A tryptophan in a loop is the landmark of this site on a YdhG-like domain-containing protein from Gammaproteobacteria, the target of a 64-residue minibinder. All structures and binding outcomes here are computed, not measured.

Target sequence: MSLSEPVKEFDGELDRPENQQIIDFLKQYQPSAHSDIVQLLVESTSELASIKFYCPDTDNHAYYLAHTPDGVIFAAAIGMSALMYRLPKQSMSGALVKGGEIFKEVGEPWISFNPFWPDDEKRHRVDMPELKQWAKLAYLHALA

Starting binder: GLLEFLKKRNLSERQIISRIYKAYPDRPEVKDYFERHRGEIAIMSLDEFFDFLKRMFREFGLKQ

Structure prediction before any mutation:
Amino acid sequence: MSLSEPVKEFDGELDRPENQQIIDFLKQYQPSAHSDIVQLLVESTSELASIKFYCPDTDNHAYYLAHTPDGVIFAAAIGMSALMYRLPKQSMSGALVKGGEIFKEVGEPWISFNPFWPDDEKRHRVDMPELKQWAKLAYLHALA
Amino acid sequence: GLLEFLKKRNLSERQIISRIYKAYPDRPEVKDYFERHRGEIAIMSLDEFFDFLKRMFREFGLKQ
């Protein structure tokens, strides 16, 4: 993996202060994304208007980001099974109850969902209608 | 061994973890360790996940 290229990846449109937290993680970790979790990112955002996607290297299955027309990143597909949404502060406790987790490597206000984790009576399993609602909240938050 | 078998079967994260739970039902530290590392596991590639499993198995003395 080459770290000399991360600056080129976030040049221009995505060079937004709102993106610093997730960009710092992505530059350091340079994660992949499995096609299954990318498919869920795309489906969960499918009802949103005017969004764009970014992937630095589709041939090598790099991570996938969703962002507003103005370049604010509001969602990400990372690794085998992480769907991340940048949520407004007032939605954090609700998201945690409904299967979301603060992922410490990225940090608040980014909430990660794992729709592929084994069923567990202690954990709410997120479904696609719920993911669409979280994606919408993240998108509207990113537009504000 | 178990880990080589699981890797060859093209299983999902859920299926892999569930089979490990089933293989070691009397080892609650296994479930606890998965739960404590849940967020980290999610962002791993599949290859990274099997490396993680190998380290966990070695740490807990589980037969690979």
């Amino acid at each position: 993996m080459s770290l000399s290229e991360p600056v080129k990846e976030f040049d221009g449109e995505l060079d937004r202060p709102e993106n610093q937290q997730i960009i710092d993680f992505l530059k350091q970790y340079q994660p992949s994304a499995h096609s299954d979790i990318v498919q869920l990112l795309v489906e969960s955002t499918s009802e949103l208007a005017s969004i764009k996607f970014y992937c630095p290297d589709t041939d090598n299955h790099a991570y996938y980001l969703a962002h507003t027309p103005d370049g604010v990143i509001f969602a990400a597909a990372i690794g085998m099974s992480a769907l991340m949404y940048r949520l407004p502060k007032q939605s954090m406790s609700g998201a945690l109850v409904k299967g979301g987790e603060i992922f410490k490597e990225v940090g608040e206000p980014w909430i990660s969902f794992n729709p592929f984790w084994p069923d567990d009576e202690k954990r709410h399993r997120v479904d696609m209608p719920e993911l669409k609602q979280w994606a919408k909240l993240a998108y509207l938050h990113a537009l504000a | 061994g178990l880990l080589e078998f699981l890797k060859k079967r093209n299983l999902s994260e859920r299926q892999i973890i569930s089979r490990i739970y089933k293989a070691y039902p009397d080892r609650p530290e296994v479930k606890d360790y998965f739960e404590r590392h849940r967020g980290e596991i999610a962002i791993m590639s599949l290859d990274e996940f099997f490396d993680f499993l190998k380290r966990m198995f070695r740490e807990f003395g589980l037969k690979q």

That tryptophan, target W117, touches binder helices 2 and 3. Each candidate is made from the baseline, the best design so far, and compared with it.

The first candidate, N10G, changes a binder loop residue with no steady target contact. It is computed to be strongly unfavorable, and no reliable bound arrangement emerges. Glycine may make the loop too flexible.

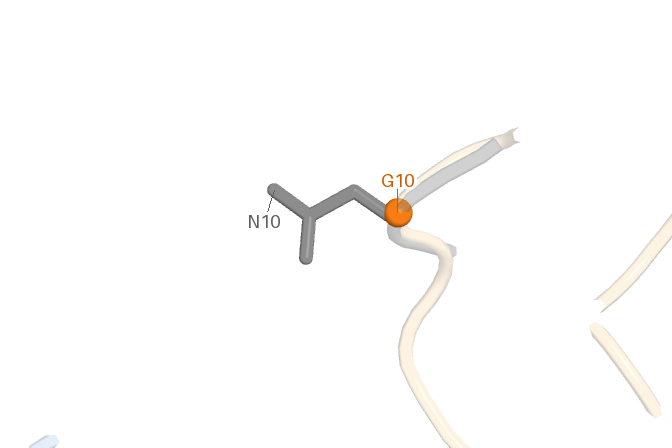
N10G laid onto the earlier pose, with the old side chain gray and the new orange; target residues, blue in close-ups, are too distant to appear. Dashes in these pictures mark polar contacts in a single prediction; a bond that most other predictions lack is treated as absent in the text.

F34L alters a helix 3 phenylalanine resting against target W117. The mutation is computed to be favorable and joins the baseline. Leucine still meets W117, while binder R14 stops touching it. An aromatic ring appears unnecessary, although the contacts do not explain the gain.

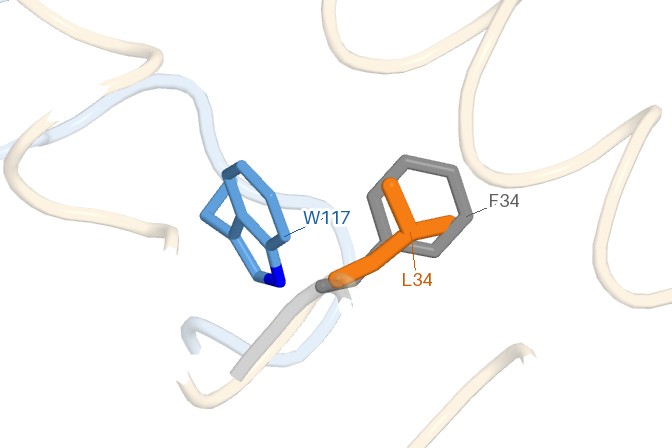
F34L beside target W117.

S12N replaces a loop serine that has no lasting partner on the target. Computed to be strongly favorable, it is carried forward. Asparagine hydrogen-bonds to target D36 and lies against F116, while the backbone of binder L11 gains a hydrogen bond to target H34. The longer amide probably reaches a carboxylate that serine cannot, anchoring the loop.

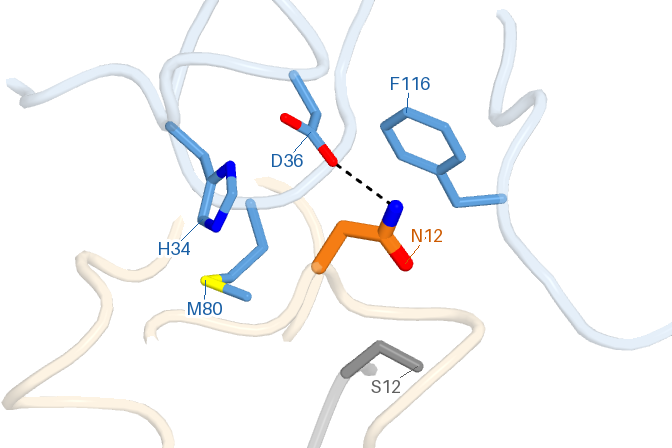
S12N with target H34, D36, M80 and F116.

In I17L/K31R/G39R, the helix 2 isoleucine touches target W117 and P118; in helix 3, the lysine grazes target D120 and the glycine has no steady contact. The computed effect is about neutral, so the baseline stands. R31 and R39 form salt bridges with target D119 and E101, respectively, but binder L17 and Y21 lose target P118. Lost packing may offset the new charge pairs.

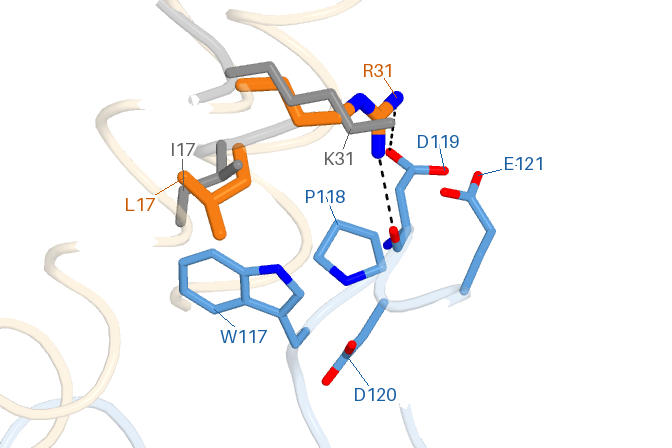
I17L and K31R near target W117, P118, D119 and D120.

N10G returns on the current baseline, where the asparagine brushes target H34 and S35. It is computed to be highly unfavorable. Glycine makes no steady contact, and binder L11 and N12 lose their hydrogen bonds to target H34 and D36. A residue with little contact of its own may still keep its neighbors in position.

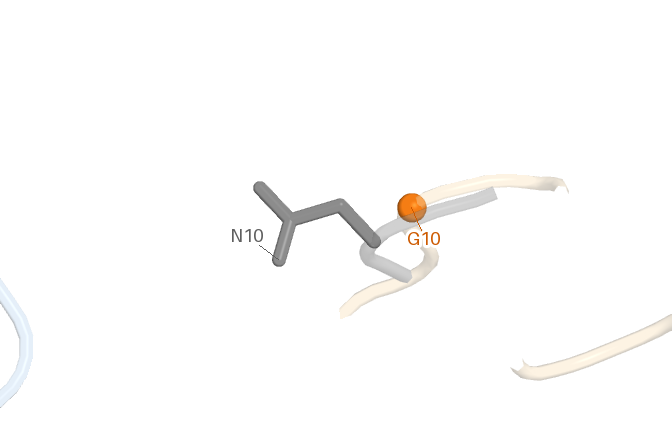
N10G with the old binder laid onto the new pose and no target residue close enough to draw.

G39R alone puts arginine at a helix 3 position lacking steady contact. The result is computed to be roughly neutral, and it is not kept. R39 pairs with target E101 and hydrogen-bonds to the backbone of target I102, but repulsion from nearby target K104 may cancel the benefit.

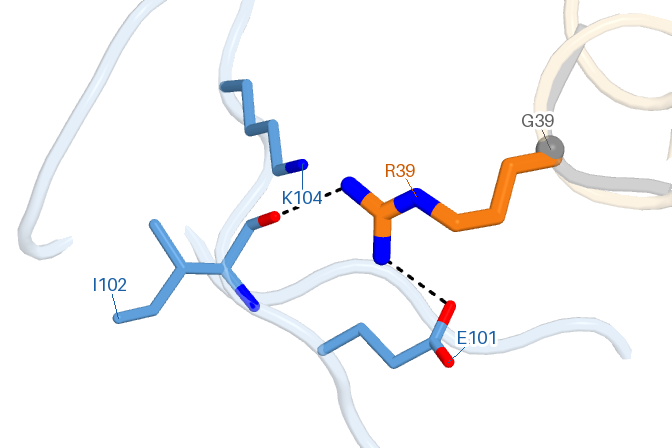
G39R with target E101, I102 and K104.

N12P removes the asparagine that engages target D36 and F116. This candidate is computed to be very unfavorable. Proline holds neither residue, and the bond from binder L11 to target H34 disappears. Its inability to donate a hydrogen bond is a likely cause, perhaps compounded by its rigid ring.

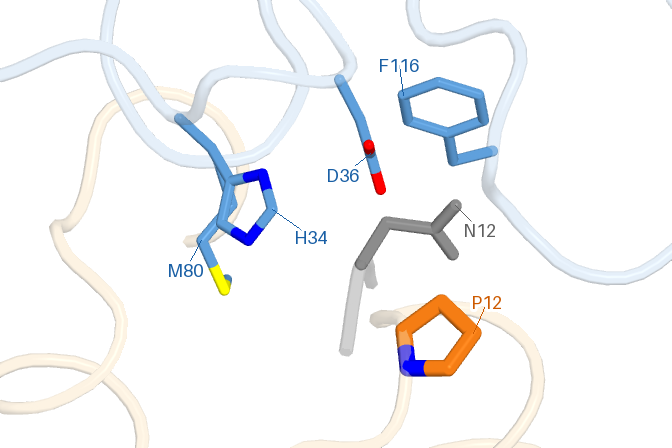
N12P with target H34, D36, M80 and F116.

N10H/K31N/S45H changes residues that only skim the target: N10 at H34 and S35, K31 at D120, and loop residue S45 at S32 and M80. Together they are computed to be strongly unfavorable. H10 grazes target H34, N31 has no steady partner, and H45 settles against target S32. These small shifts do not explain the loss, and no single mutation can be blamed.

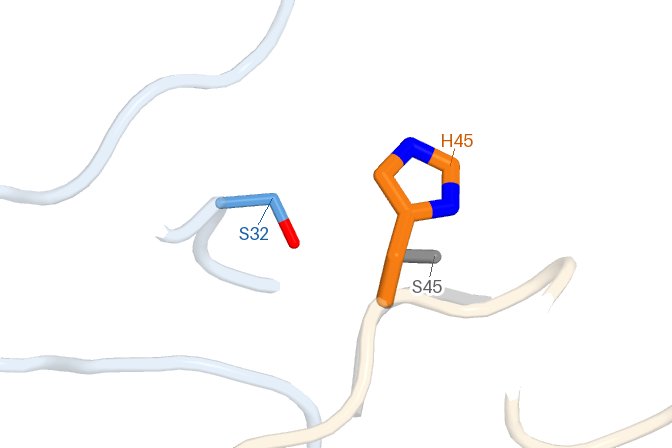
S45H beside target S32.

S18V replaces a helix 2 serine in light contact with target P118. It is computed to be unfavorable by a wide margin. Valine presses against P118, but binder L11, N12 and E13 lose contacts with target H34, D36 and S81, respectively. The branched side chain may nudge the helix and its preceding loop out of place.

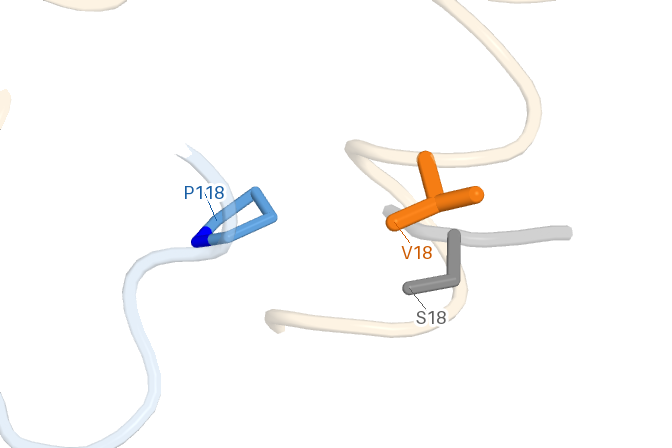
S18V beside target P118.

E13P acts at the start of helix 2, where glutamate lies against target M80, S81 and W117 and hydrogen-bonds to S81 and N114. The mutation is computed to be highly unfavorable. Proline retains only M80, and the adjoining binder loop loses its hydrogen bonds to target H34 and D36. The ring probably distorts the junction between loop and helix.

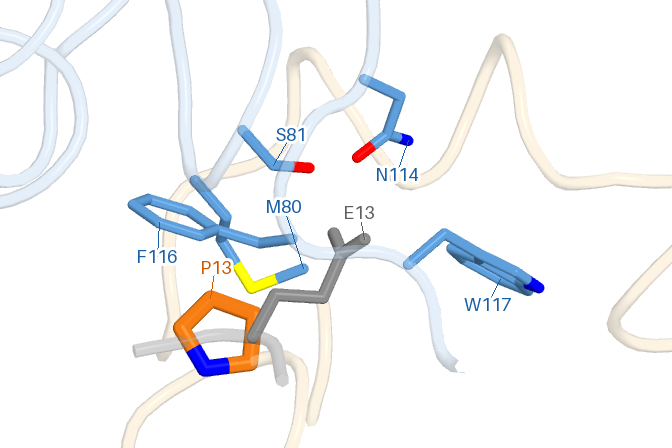
E13P with target M80, S81, N114, F116 and W117.

R14E reverses the charge of a helix 2 residue that lies against target F116 and hydrogen-bonds to the backbones of P115 and F116. Computed to be strongly unfavorable, it yields no dependable model of the complex. Glutamate cannot replace arginine as a side-chain donor, and it may be repelled by target D119 and D120.

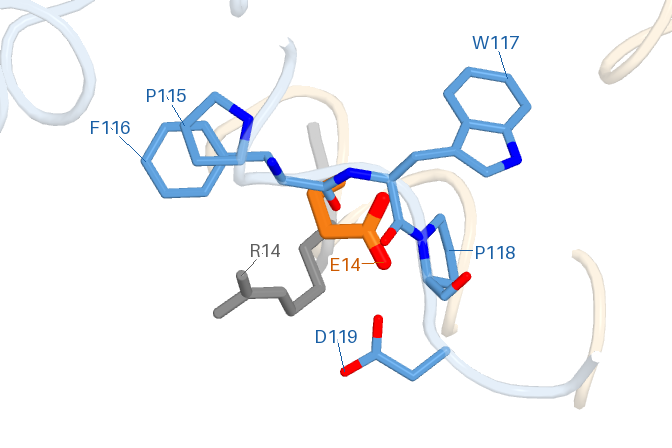
R14E laid onto the earlier pose, with target P115 through D119.

R38I replaces a helix 3 arginine that forms a salt bridge with target E101 and leans on W117. It is computed to be very unfavorable, and the binder cannot be placed with confidence. A short, branched hydrocarbon presumably lacks both the reach and the charge this position uses.

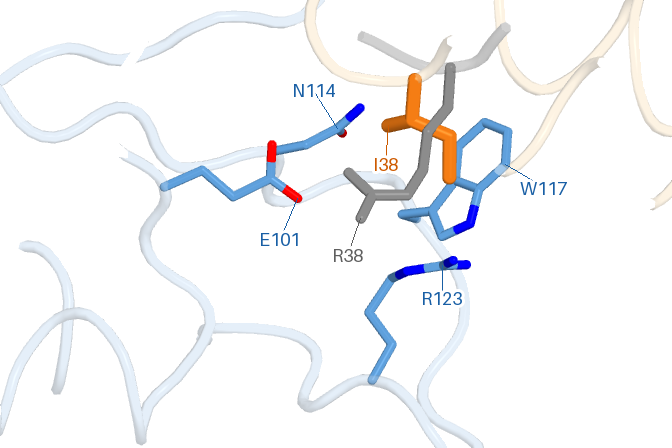
R38I with target E101, N114, W117 and R123.

N10Y/E13L/I17L spans the loop and helix 2. Beforehand, N10 grazes target H34 and S35, E13 contacts target M80, S81, N114 and W117, and I17 touches target W117 and P118. The combination is computed to be favorable and becomes the baseline.

Y10 lies against target H34 and hydrogen-bonds to H61 and the S35 backbone. L13 keeps the glutamate's packing without its hydrogen bonds, and L17 keeps the isoleucine's partners. Binder R14 also gains a salt bridge with target D119. Tyrosine's reach plausibly secures the loop, but the gain cannot be assigned to any one mutation.

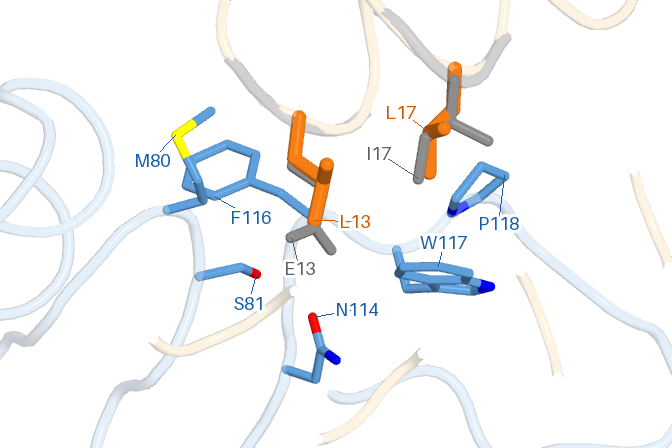
E13L and I17L with target M80, S81, N114, F116, W117 and P118.

N12D puts a carboxylate in place of the amide that hydrogen-bonds to target D36 and touches F116. It is computed to be unfavorable. Aspartate has no steady contact, and binder Y10 and L11 lose interactions with target H34. Since the shape hardly changes, the likely cause is a missing donor and a negative charge facing D36.

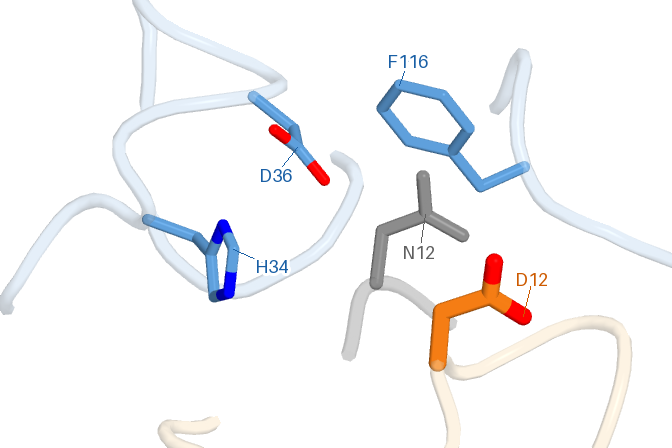
N12D with target H34, D36 and F116.

A42H enlarges a helix 3 alanine whose backbone hydrogen-bonds to the backbones of target M80, S81 and A82. The change is computed to be about neutral and is set aside. Histidine preserves those bonds, nestles against target S81, A82 and N114, and hydrogen-bonds to S112. The backbone seems to matter most here, and the cost of burying a polar ring may offset its added contacts.

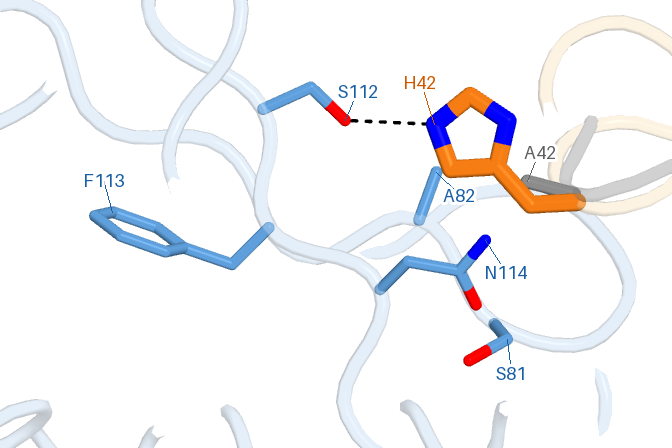
A42H with target S81, A82, S112, F113 and N114.

L13A trims the leucine lying against target M80, S81 and W117. The computed effect is essentially neutral, and leucine stays. Alanine touches only M80, while binder Y10 gains a backbone hydrogen bond to target H34. This suggests that proline's earlier penalty comes from its effect on the backbone more than from lost side-chain contacts.

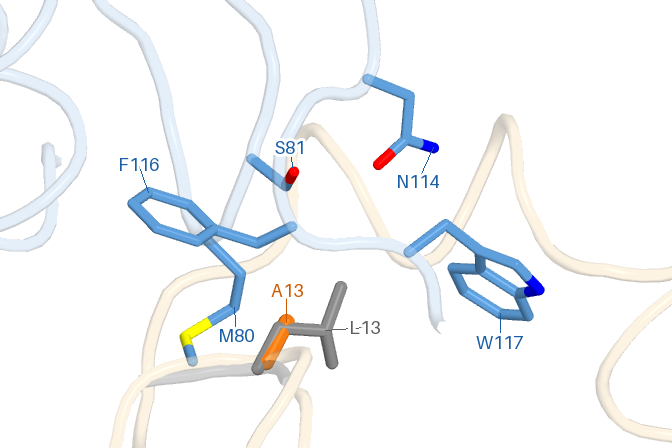
L13A with target M80, S81, N114, F116 and W117.

The best design overall carries N10Y/S12N/E13L/I17L/F34L. It is computed to be far more favorable than the start, with a confidently predicted interface.

Final binder: GLLEFLKKRYLNLRQILSRIYKAYPDRPEVKDYLERHRGEIAIMSLDEFFDFLKRMFREFGLKQ

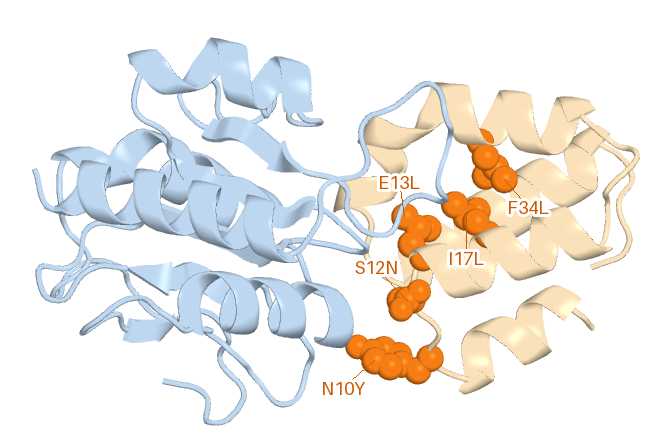
The final complex, with the target pale blue, the binder pale orange and side chains that differ from the start as orange spheres.

The predictions favor a binder that surrounds target W117 and P118 with nonpolar surface, supplied here by L17, Y21, L34 and I41. Nearby, binder A42 and M44 bond to the target backbone around M80, binder L46 and F49 cover that methionine, and binder I43 meets target I78 and F103. Polar anchors complete the interface: a neutral amide at binder position 12 for target D36, arginine at 14 for the target's P115 to D119 loop, and arginine at 38 for target E101. Tyrosine at 10 fits beside target H34 and H61, though it is tested only in combination, and position 13 accepts leucine or alanine.

The changes to avoid in the binder are glycine at 10, proline at 12 or 13, negative charge at 12 or 14, valine at 18 and isoleucine at 38. Added contacts from arginine at 39 or histidine at 42 bring no predicted gain, whereas unfavorable candidates repeatedly lose the loop's hold on target H34 and D36.